Side-chain swaps in a minibinder against a metal-sensitive transcriptional regulator

The target, a metal-sensitive transcriptional regulator from Anaerotalea alkaliphila, or possibly one domain of it: MIYEIHTPWGYKTEGKYVENENDAILKRLRRIEGQVKGIIRMVEEESTCDQILTQVSAVRAATNKVGGLILERYYEKRLGEVEAGVNPAQTFQELIATTQKFLGFLQEVEGARHE

The starting binder, 67 residues long: DDDDDDEEEEEEEEEEKRAIAAAILAAAQSLAPDLLREGDGEESKELLRRLVDILRYIIMIMNSPPQ

Backbone model:
């Protein structure tokens, strides 16, 4: 049995694209790239704080949605591995740990350290 | 004195979503390994699928916009 190491967003195999693997995620990331370029222009043009922060908020929301899509793809992959015989309890512990890291990155509060 | 409630309530709603998601995740982390270990192979797989649906729901909550 040959195991391949996979990332949550997949990779190229057998010289053929995995079309579904990156299409929606890449499209959203390209849109986010354009939104960030728009923010750069707003800062250079001294747009109002309200205009800039509205766009920053949109980028944050879009980035969080990409993180959710990446996690969903990872969950589907790991569920398939459990159907093929991988241990369910250990797999779920790993899924929880990955989900906790994602939630922690979104909500991390680091204000108390001085030294 | 009565004109800034809407913005604070929206922030409180987002904090409540995060707290609910964190609580559900912590409960699943605390209970699920024991339940998965105690079931037979097929029952454990079904339980895992349901627990993963809970994780999907958490992601949906965290990514849902305010209505």
């Amino acid at each position: 049995m040959i195991y391949e190491i996979h990332t949550p967003w997949g990779y190229k195999t057998e010289g053929k694209y995995v079309e579904n693997e990156n299409d929606a995620i890449l499209k959203r990331l390209r849109r986010i790239e354009g939104q960030v370029k728009g923010i750069i222009r707003m800062v250079e043009e001294e747009s109002t704080c309200d205009q800039i922060l509205t766009q920053v908020s949109a980028v944050r929301a879009a980035t969080n949605k990409v993180g959710g899509l990446i996690l969903e793809r990872y969950y589907e992959k790991r569920l398939g591995e459990v159907e093929a015989g991988v241990n369910p309890a250990q797999t779920f512990q790993e899924l929880i740990a990955t989900t906790q890291k994602f939630l922690g990155f979104l909500q991390e509060v680091e204000g108390a350290r001085h030294e | 004195d009565d004109d800034d409630d809407d913005e604070e309530e929206e922030e409180e709603e987002e904090e409540e979503k995060r707290a609910i998601a964190a609580a559900i995740l912590a409960a699943a982390q605390s209970l699920a390994p024991d339940l998965l270990r105690e079931g037979d192979g097929e029952e454990s797989k079904e339980l895992l699928r349901r627990l993963v649906d809970i994780l999907r729901y958490i992601i949906m909550i965290m990514n849902s916009p305010p209505q």

The site is a helical, largely hydrophobic face of the target that includes Tyr75, Leu79, Phe92, Leu95, Ile96 and Leu103, bordered by the acidic Glu72, Glu76 and Glu83. The binder lays two helices across it. All structures and outcomes here are computed, and none has been measured. Each mutant is built on the best design so far, called the parent. Swapped residues always belong to the binder, and the residues they touch to the target.

1. P33A+L55N. Pro33 in the first helix has no steady contact, while Leu55 in the second rests against Tyr75 and Leu95. Predicted binding is far weaker. The model cannot place the binder with confidence, perhaps because a polar amide suits that hydrophobic spot poorly, though losing the proline may also matter.

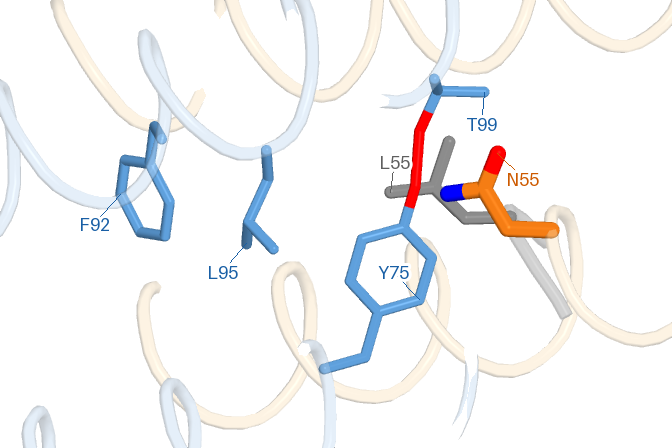
L55N, with the old side chain in gray, the new one in orange, and target Tyr75, Phe92 and Leu95 in blue. In every panel, a dashed line is a polar contact in that particular model; some don't hold up in repeat predictions, and the text doesn't count them.

2. E13Q+L48M. Glu13 makes no lasting contact, and Leu48, in the second helix, meets Leu79, Val82, Pro88 and Phe92. This mutant comes out ahead in the prediction and becomes the parent. Met48 lies against Val82, Thr91 and Phe92, binder Lys45 gains a hydrogen bond to the Glu83 backbone, and binder Arg18 gains a salt bridge to Glu110. Gln13 stays off the interface, so a better fit by the flexible methionine is the likelier cause, though it is not tested alone.

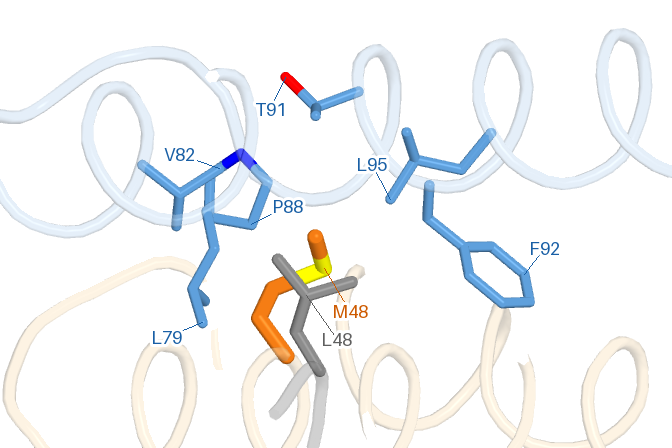
L48M among target Leu79, Val82, Pro88, Thr91 and Phe92.

3. Q29E+L51H. Gln29 touches Ile96 from the first helix, and Leu51 touches Phe92 from the second. By the model, this mutant is far less likely to bind. No reliable arrangement emerges, and either a charge or a polar ring could be costly against these nonpolar partners.

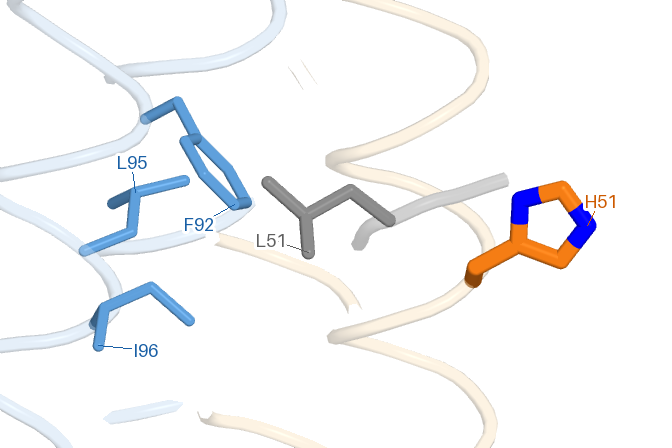
L51H laid onto the parent's pose, near target Phe92, Leu95 and Ile96.

4. A32K+N63M. Ala32 sits against Phe92, while Asn63, at the end of the second helix, grazes Asn64, Lys65 and Gly68. Predicted binding is about unchanged. Lys32 reaches Phe92 and Gln93, and Met63 spans Asn64, Lys65, Phe102 and Leu106. Lost contacts with target Ile96 and Ala89 may offset these gains.

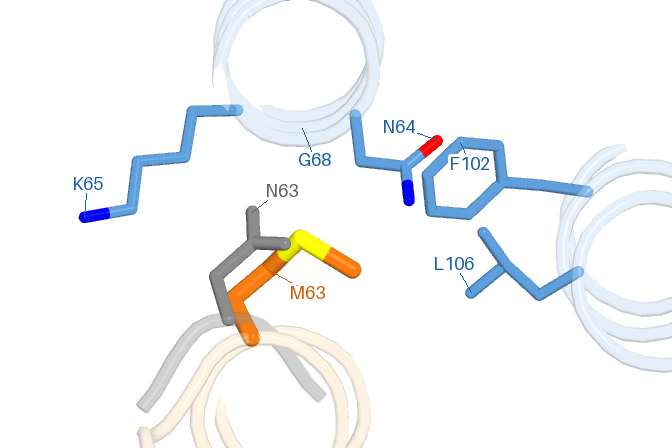
N63M beside target Asn64, Lys65, Phe102 and Leu106.

5. L55I+R56E. Leu55 contacts Tyr75 and Leu95, and its neighbour Arg56 forms a salt bridge with Glu76. The pair is predicted to diminish binding sharply, leaving the binder's position uncertain. Glutamate would face an acidic patch, and isoleucine's branch near the backbone may fit badly where leucine sat.

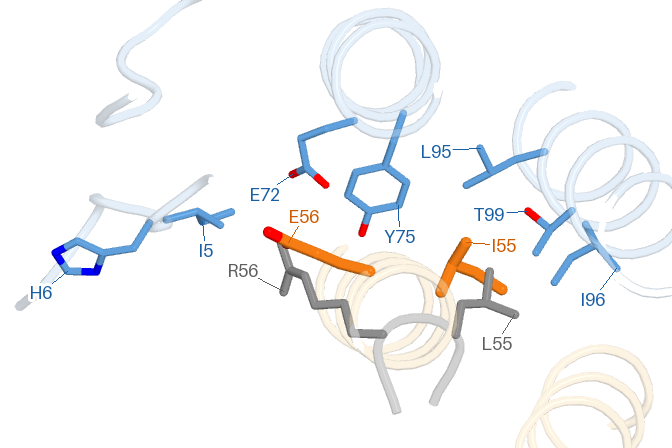
L55I+R56E with target Glu72, Tyr75 and Leu95.

6. L36H+I59M. Leu36 touches Ala89, while Ile59, late in the second helix, nestles among Gly68, Leu71, Glu72 and Tyr75. The mutant comes out behind in the prediction. His36 keeps Ala89, and Met59 meets Leu71, Tyr75 and Phe102. Compact isoleucine may fill this spot better, or histidine may be too polar for its own.

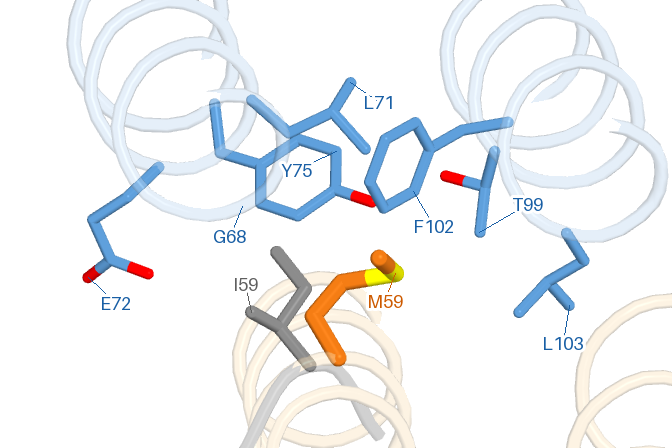
I59M among target Gly68, Leu71, Tyr75 and Phe102.

7. R18V+L55I. Arg18 lies along Gln107 and pairs with Glu110, and Leu55 meets Tyr75 and Leu95. Predicted binding is greatly reduced, with no dependable placement. Both mutants carrying Ile55 fare alike, suggesting that shape matters here as well as hydrophobicity, although each also removes a salt bridge.

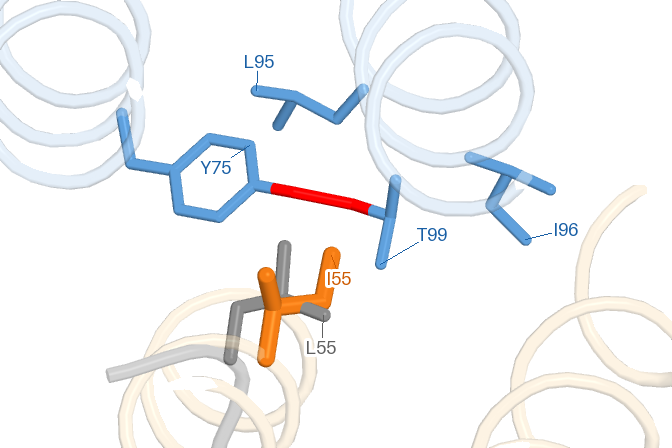
L55I near target Tyr75, Leu95, Ile96 and Thr99.

8. L25Y+S64I. Leu25, in the first helix, covers Ile96, Thr99 and Gln100, whereas binder Ser64 is a loop residue without a steady partner. Predicted binding is weaker. Tyr25 trades Thr99 for Leu103, Ile64 finds no partner, and the salt bridge to Glu110 goes. One possible cost is placing tyrosine's hydroxyl on a mostly nonpolar surface.

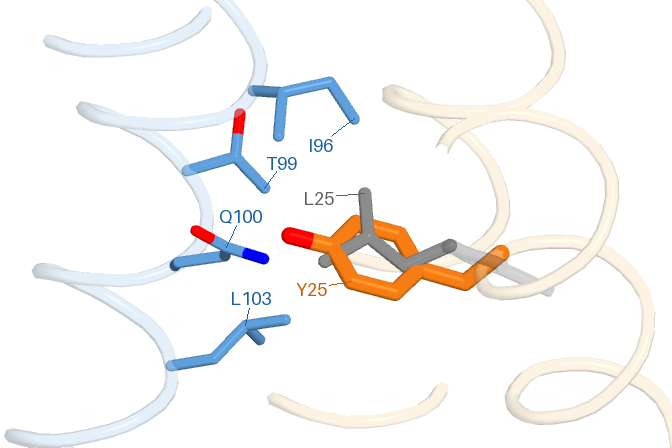
L25Y against target Ile96, Thr99, Gln100 and Leu103.

9. R18K+I59W. Arg18 engages Gln107 and Glu110, and Ile59 sits by Gly68, Leu71, Glu72 and Tyr75. The model makes this mutant less likely to bind. Lys18 only brushes Glu110, while Trp59 keeps Gly68 and Leu71 and extends to Phe102, Leu103 and Leu106. The bulky ring may disturb the fit, or simply fail to repay the lost salt bridge.

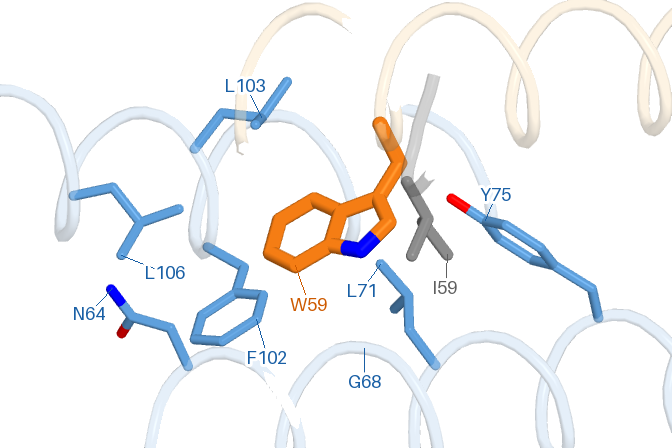
I59W among target Gly68, Leu71, Phe102, Leu103 and Leu106.

10. L25Y+K45F. Leu25 covers Ile96, Thr99 and Gln100, and Lys45, early in the second helix, hydrogen-bonds to the Glu83 backbone. The mutant falls far behind in the prediction. The binder sits differently, with neither new ring in steady contact. Phenylalanine's side chain cannot donate that hydrogen bond, which may compound any cost of Tyr25.

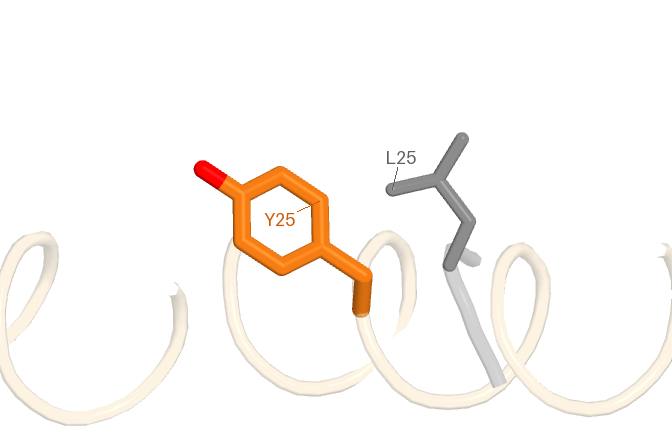
L25Y with the parent laid onto the new pose, and no target residue near enough to draw.

11. I24L+R56T. Ile24 has no regular partner, and Arg56 pairs with Glu76. Predicted binding stays about level. Leu24 remains off the interface, Thr56 touches Glu72, and binder Leu31 picks up Phe92. The salt bridge therefore seems dispensable, at least when other contacts adjust.

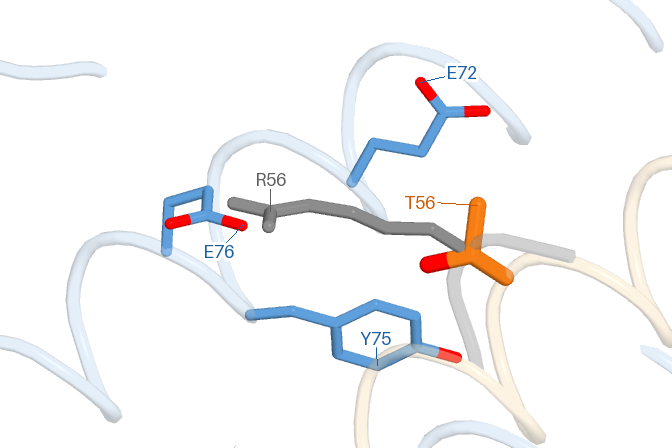
R56T beside target Glu72, Tyr75 and Glu76.

12. S44F+R56M. Ser44 rests on Pro88, and Arg56 bridges to Glu76. Binding is predicted to be much weaker. The binder shifts, taking Phe44 to Phe102 and Leu106 at the other end of the site and leaving Met56 without steady contact. Since threonine is tolerated at 56, a large ring crowding Pro88 is a plausible cause.

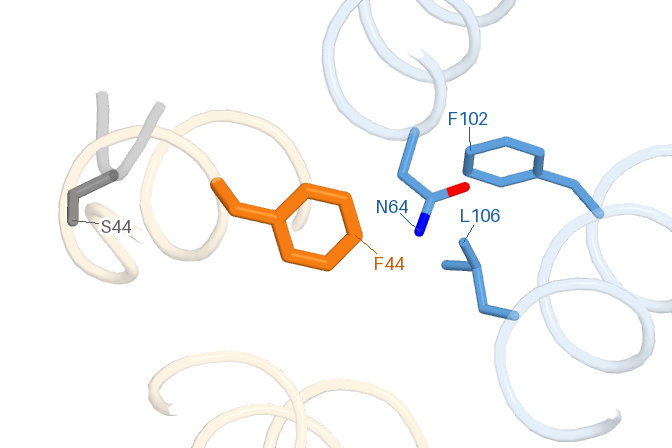
S44F with the parent laid onto the new pose, near target Asn64, Phe102 and Leu106.

13. Q29S+N63V. Gln29 meets Ile96, and Asn63 skims Asn64, Lys65 and Gly68. The prediction hardly moves. Ser29 still touches Ile96 and Val63 finds Phe102, suggesting some latitude at both positions.

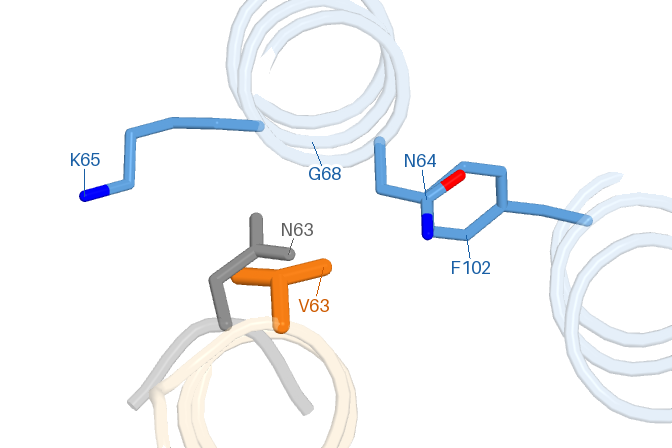
N63V near target Asn64, Lys65, Gly68 and Phe102.

14. L35Q+I59A. Leu35 leans on Phe92, and Ile59 on Gly68, Leu71, Glu72 and Tyr75. Predicted binding drops steeply, and the model settles on no clear complex. One swap adds polarity and the other removes bulk, probably weakening hydrophobic contact on both helices.

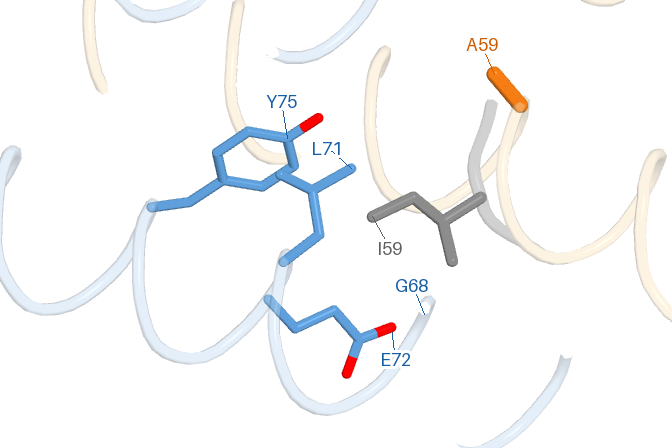
I59A laid onto the parent's pose, by target Gly68, Leu71, Glu72 and Tyr75.

15. A32L+V52A. Ala32 touches Phe92, and Val52, midway along the second helix, touches Leu79. Predicted binding is essentially unchanged. The binder shifts so that Leu32 meets Gln93 and Ile96 and Ala52 meets Phe92, while binder Lys45 lets go of Glu83. Gains and losses appear to cancel.

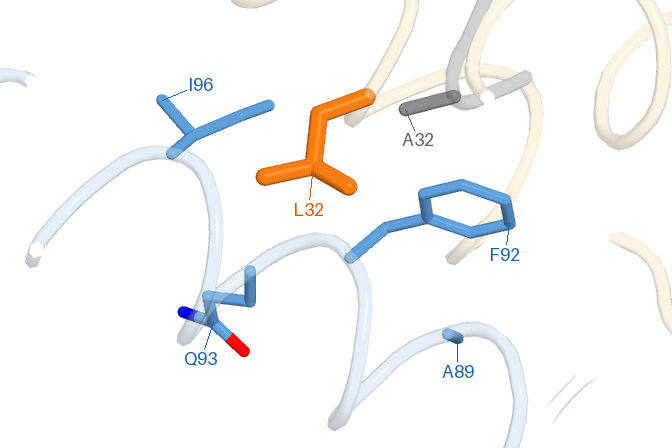
A32L among target Ala89, Phe92, Gln93 and Ile96.

16. L51M+R56Y. Leu51 lies against Phe92, and Arg56 pairs with Glu76. This mutant is much less likely to bind, by the model. With no trustworthy placement, the contacts cannot say which swap is responsible.

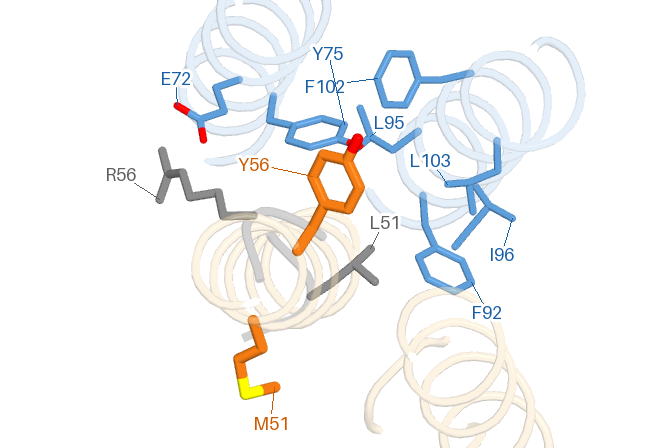
L51M+R56Y laid onto the parent's pose, with target Glu72, Tyr75, Phe92 and Leu95.

17. A28K+L55H. Ala28 lightly brushes Phe92 and Ile96, and Leu55 meets Tyr75 and Leu95. The swaps are predicted to diminish binding severely, and no convincing complex forms. Both bring polar groups to the hydrophobic centre, where shedding water is probably costly.

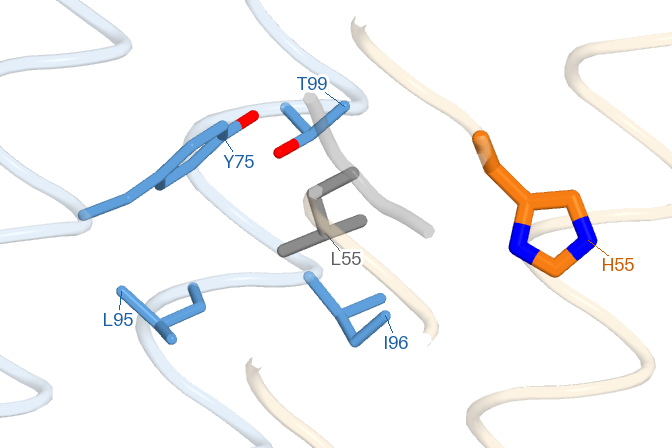
L55H laid onto the parent's pose, near target Tyr75, Leu95, Ile96 and Thr99.

18. L25F+A32G. Leu25 covers Ile96, Thr99 and Gln100, and Ala32 abuts Phe92. Predicted binding is greatly improved, and both swaps are kept. Phe25 holds leucine's partners and adds Leu103. Gly32 only grazes Phe92, while binder Pro33 now meets that ring and binder Arg37 reaches Ala89. A ring without a hydroxyl may suit the nonpolar patch, and glycine may let the helix settle closer, but their contributions cannot be separated.

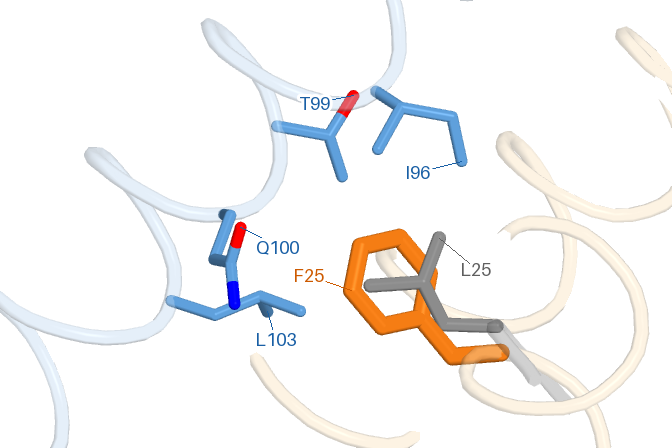
L25F against target Ile96, Thr99, Gln100 and Leu103.

The best design carries E13Q+L25F+A32G+L48M and comes out far ahead of the start in the prediction, with a confidently modelled interface: DDDDDDEEEEEEQEEEKRAIAAAIFAAAQSLGPDLLREGDGEESKELMRRLVDILRYIIMIMNSPPQ

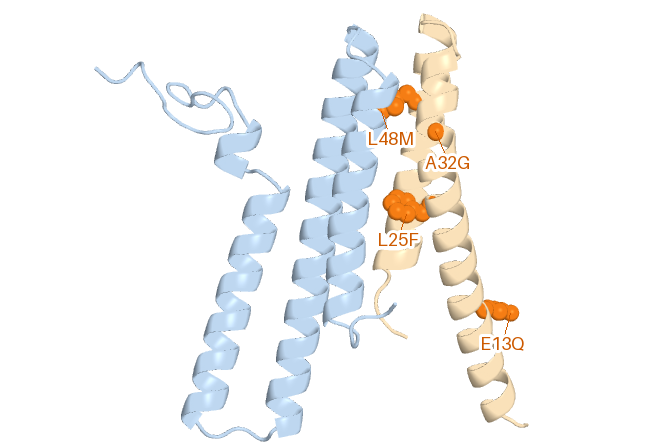
The final complex, with the target pale blue, the binder pale orange, and side chains that differ from the start as orange spheres.

The predictions favor a closely fitted hydrophobic face. On the binder's second helix, that means Met48, Leu51 and Leu55 around target Phe92, and a medium-sized Ile59 by target Leu71 and Phe102. On the first, they favor Phe25 over target Ile96 and Leu103, together with a tiny Gly32. Binder Lys45, Arg49 and Arg56 complement the acidic border, though threonine is tolerated at 56, and position 63 accepts methionine or valine.

Because the swaps come in pairs, what to avoid is inferred. The predictions disfavor polar groups in the hydrophobic centre, even conservative replacements of binder Leu51 or Leu55, tyrosine at 25, aromatic rings at 44 or 45, and a smaller, longer or bulkier side chain at 59.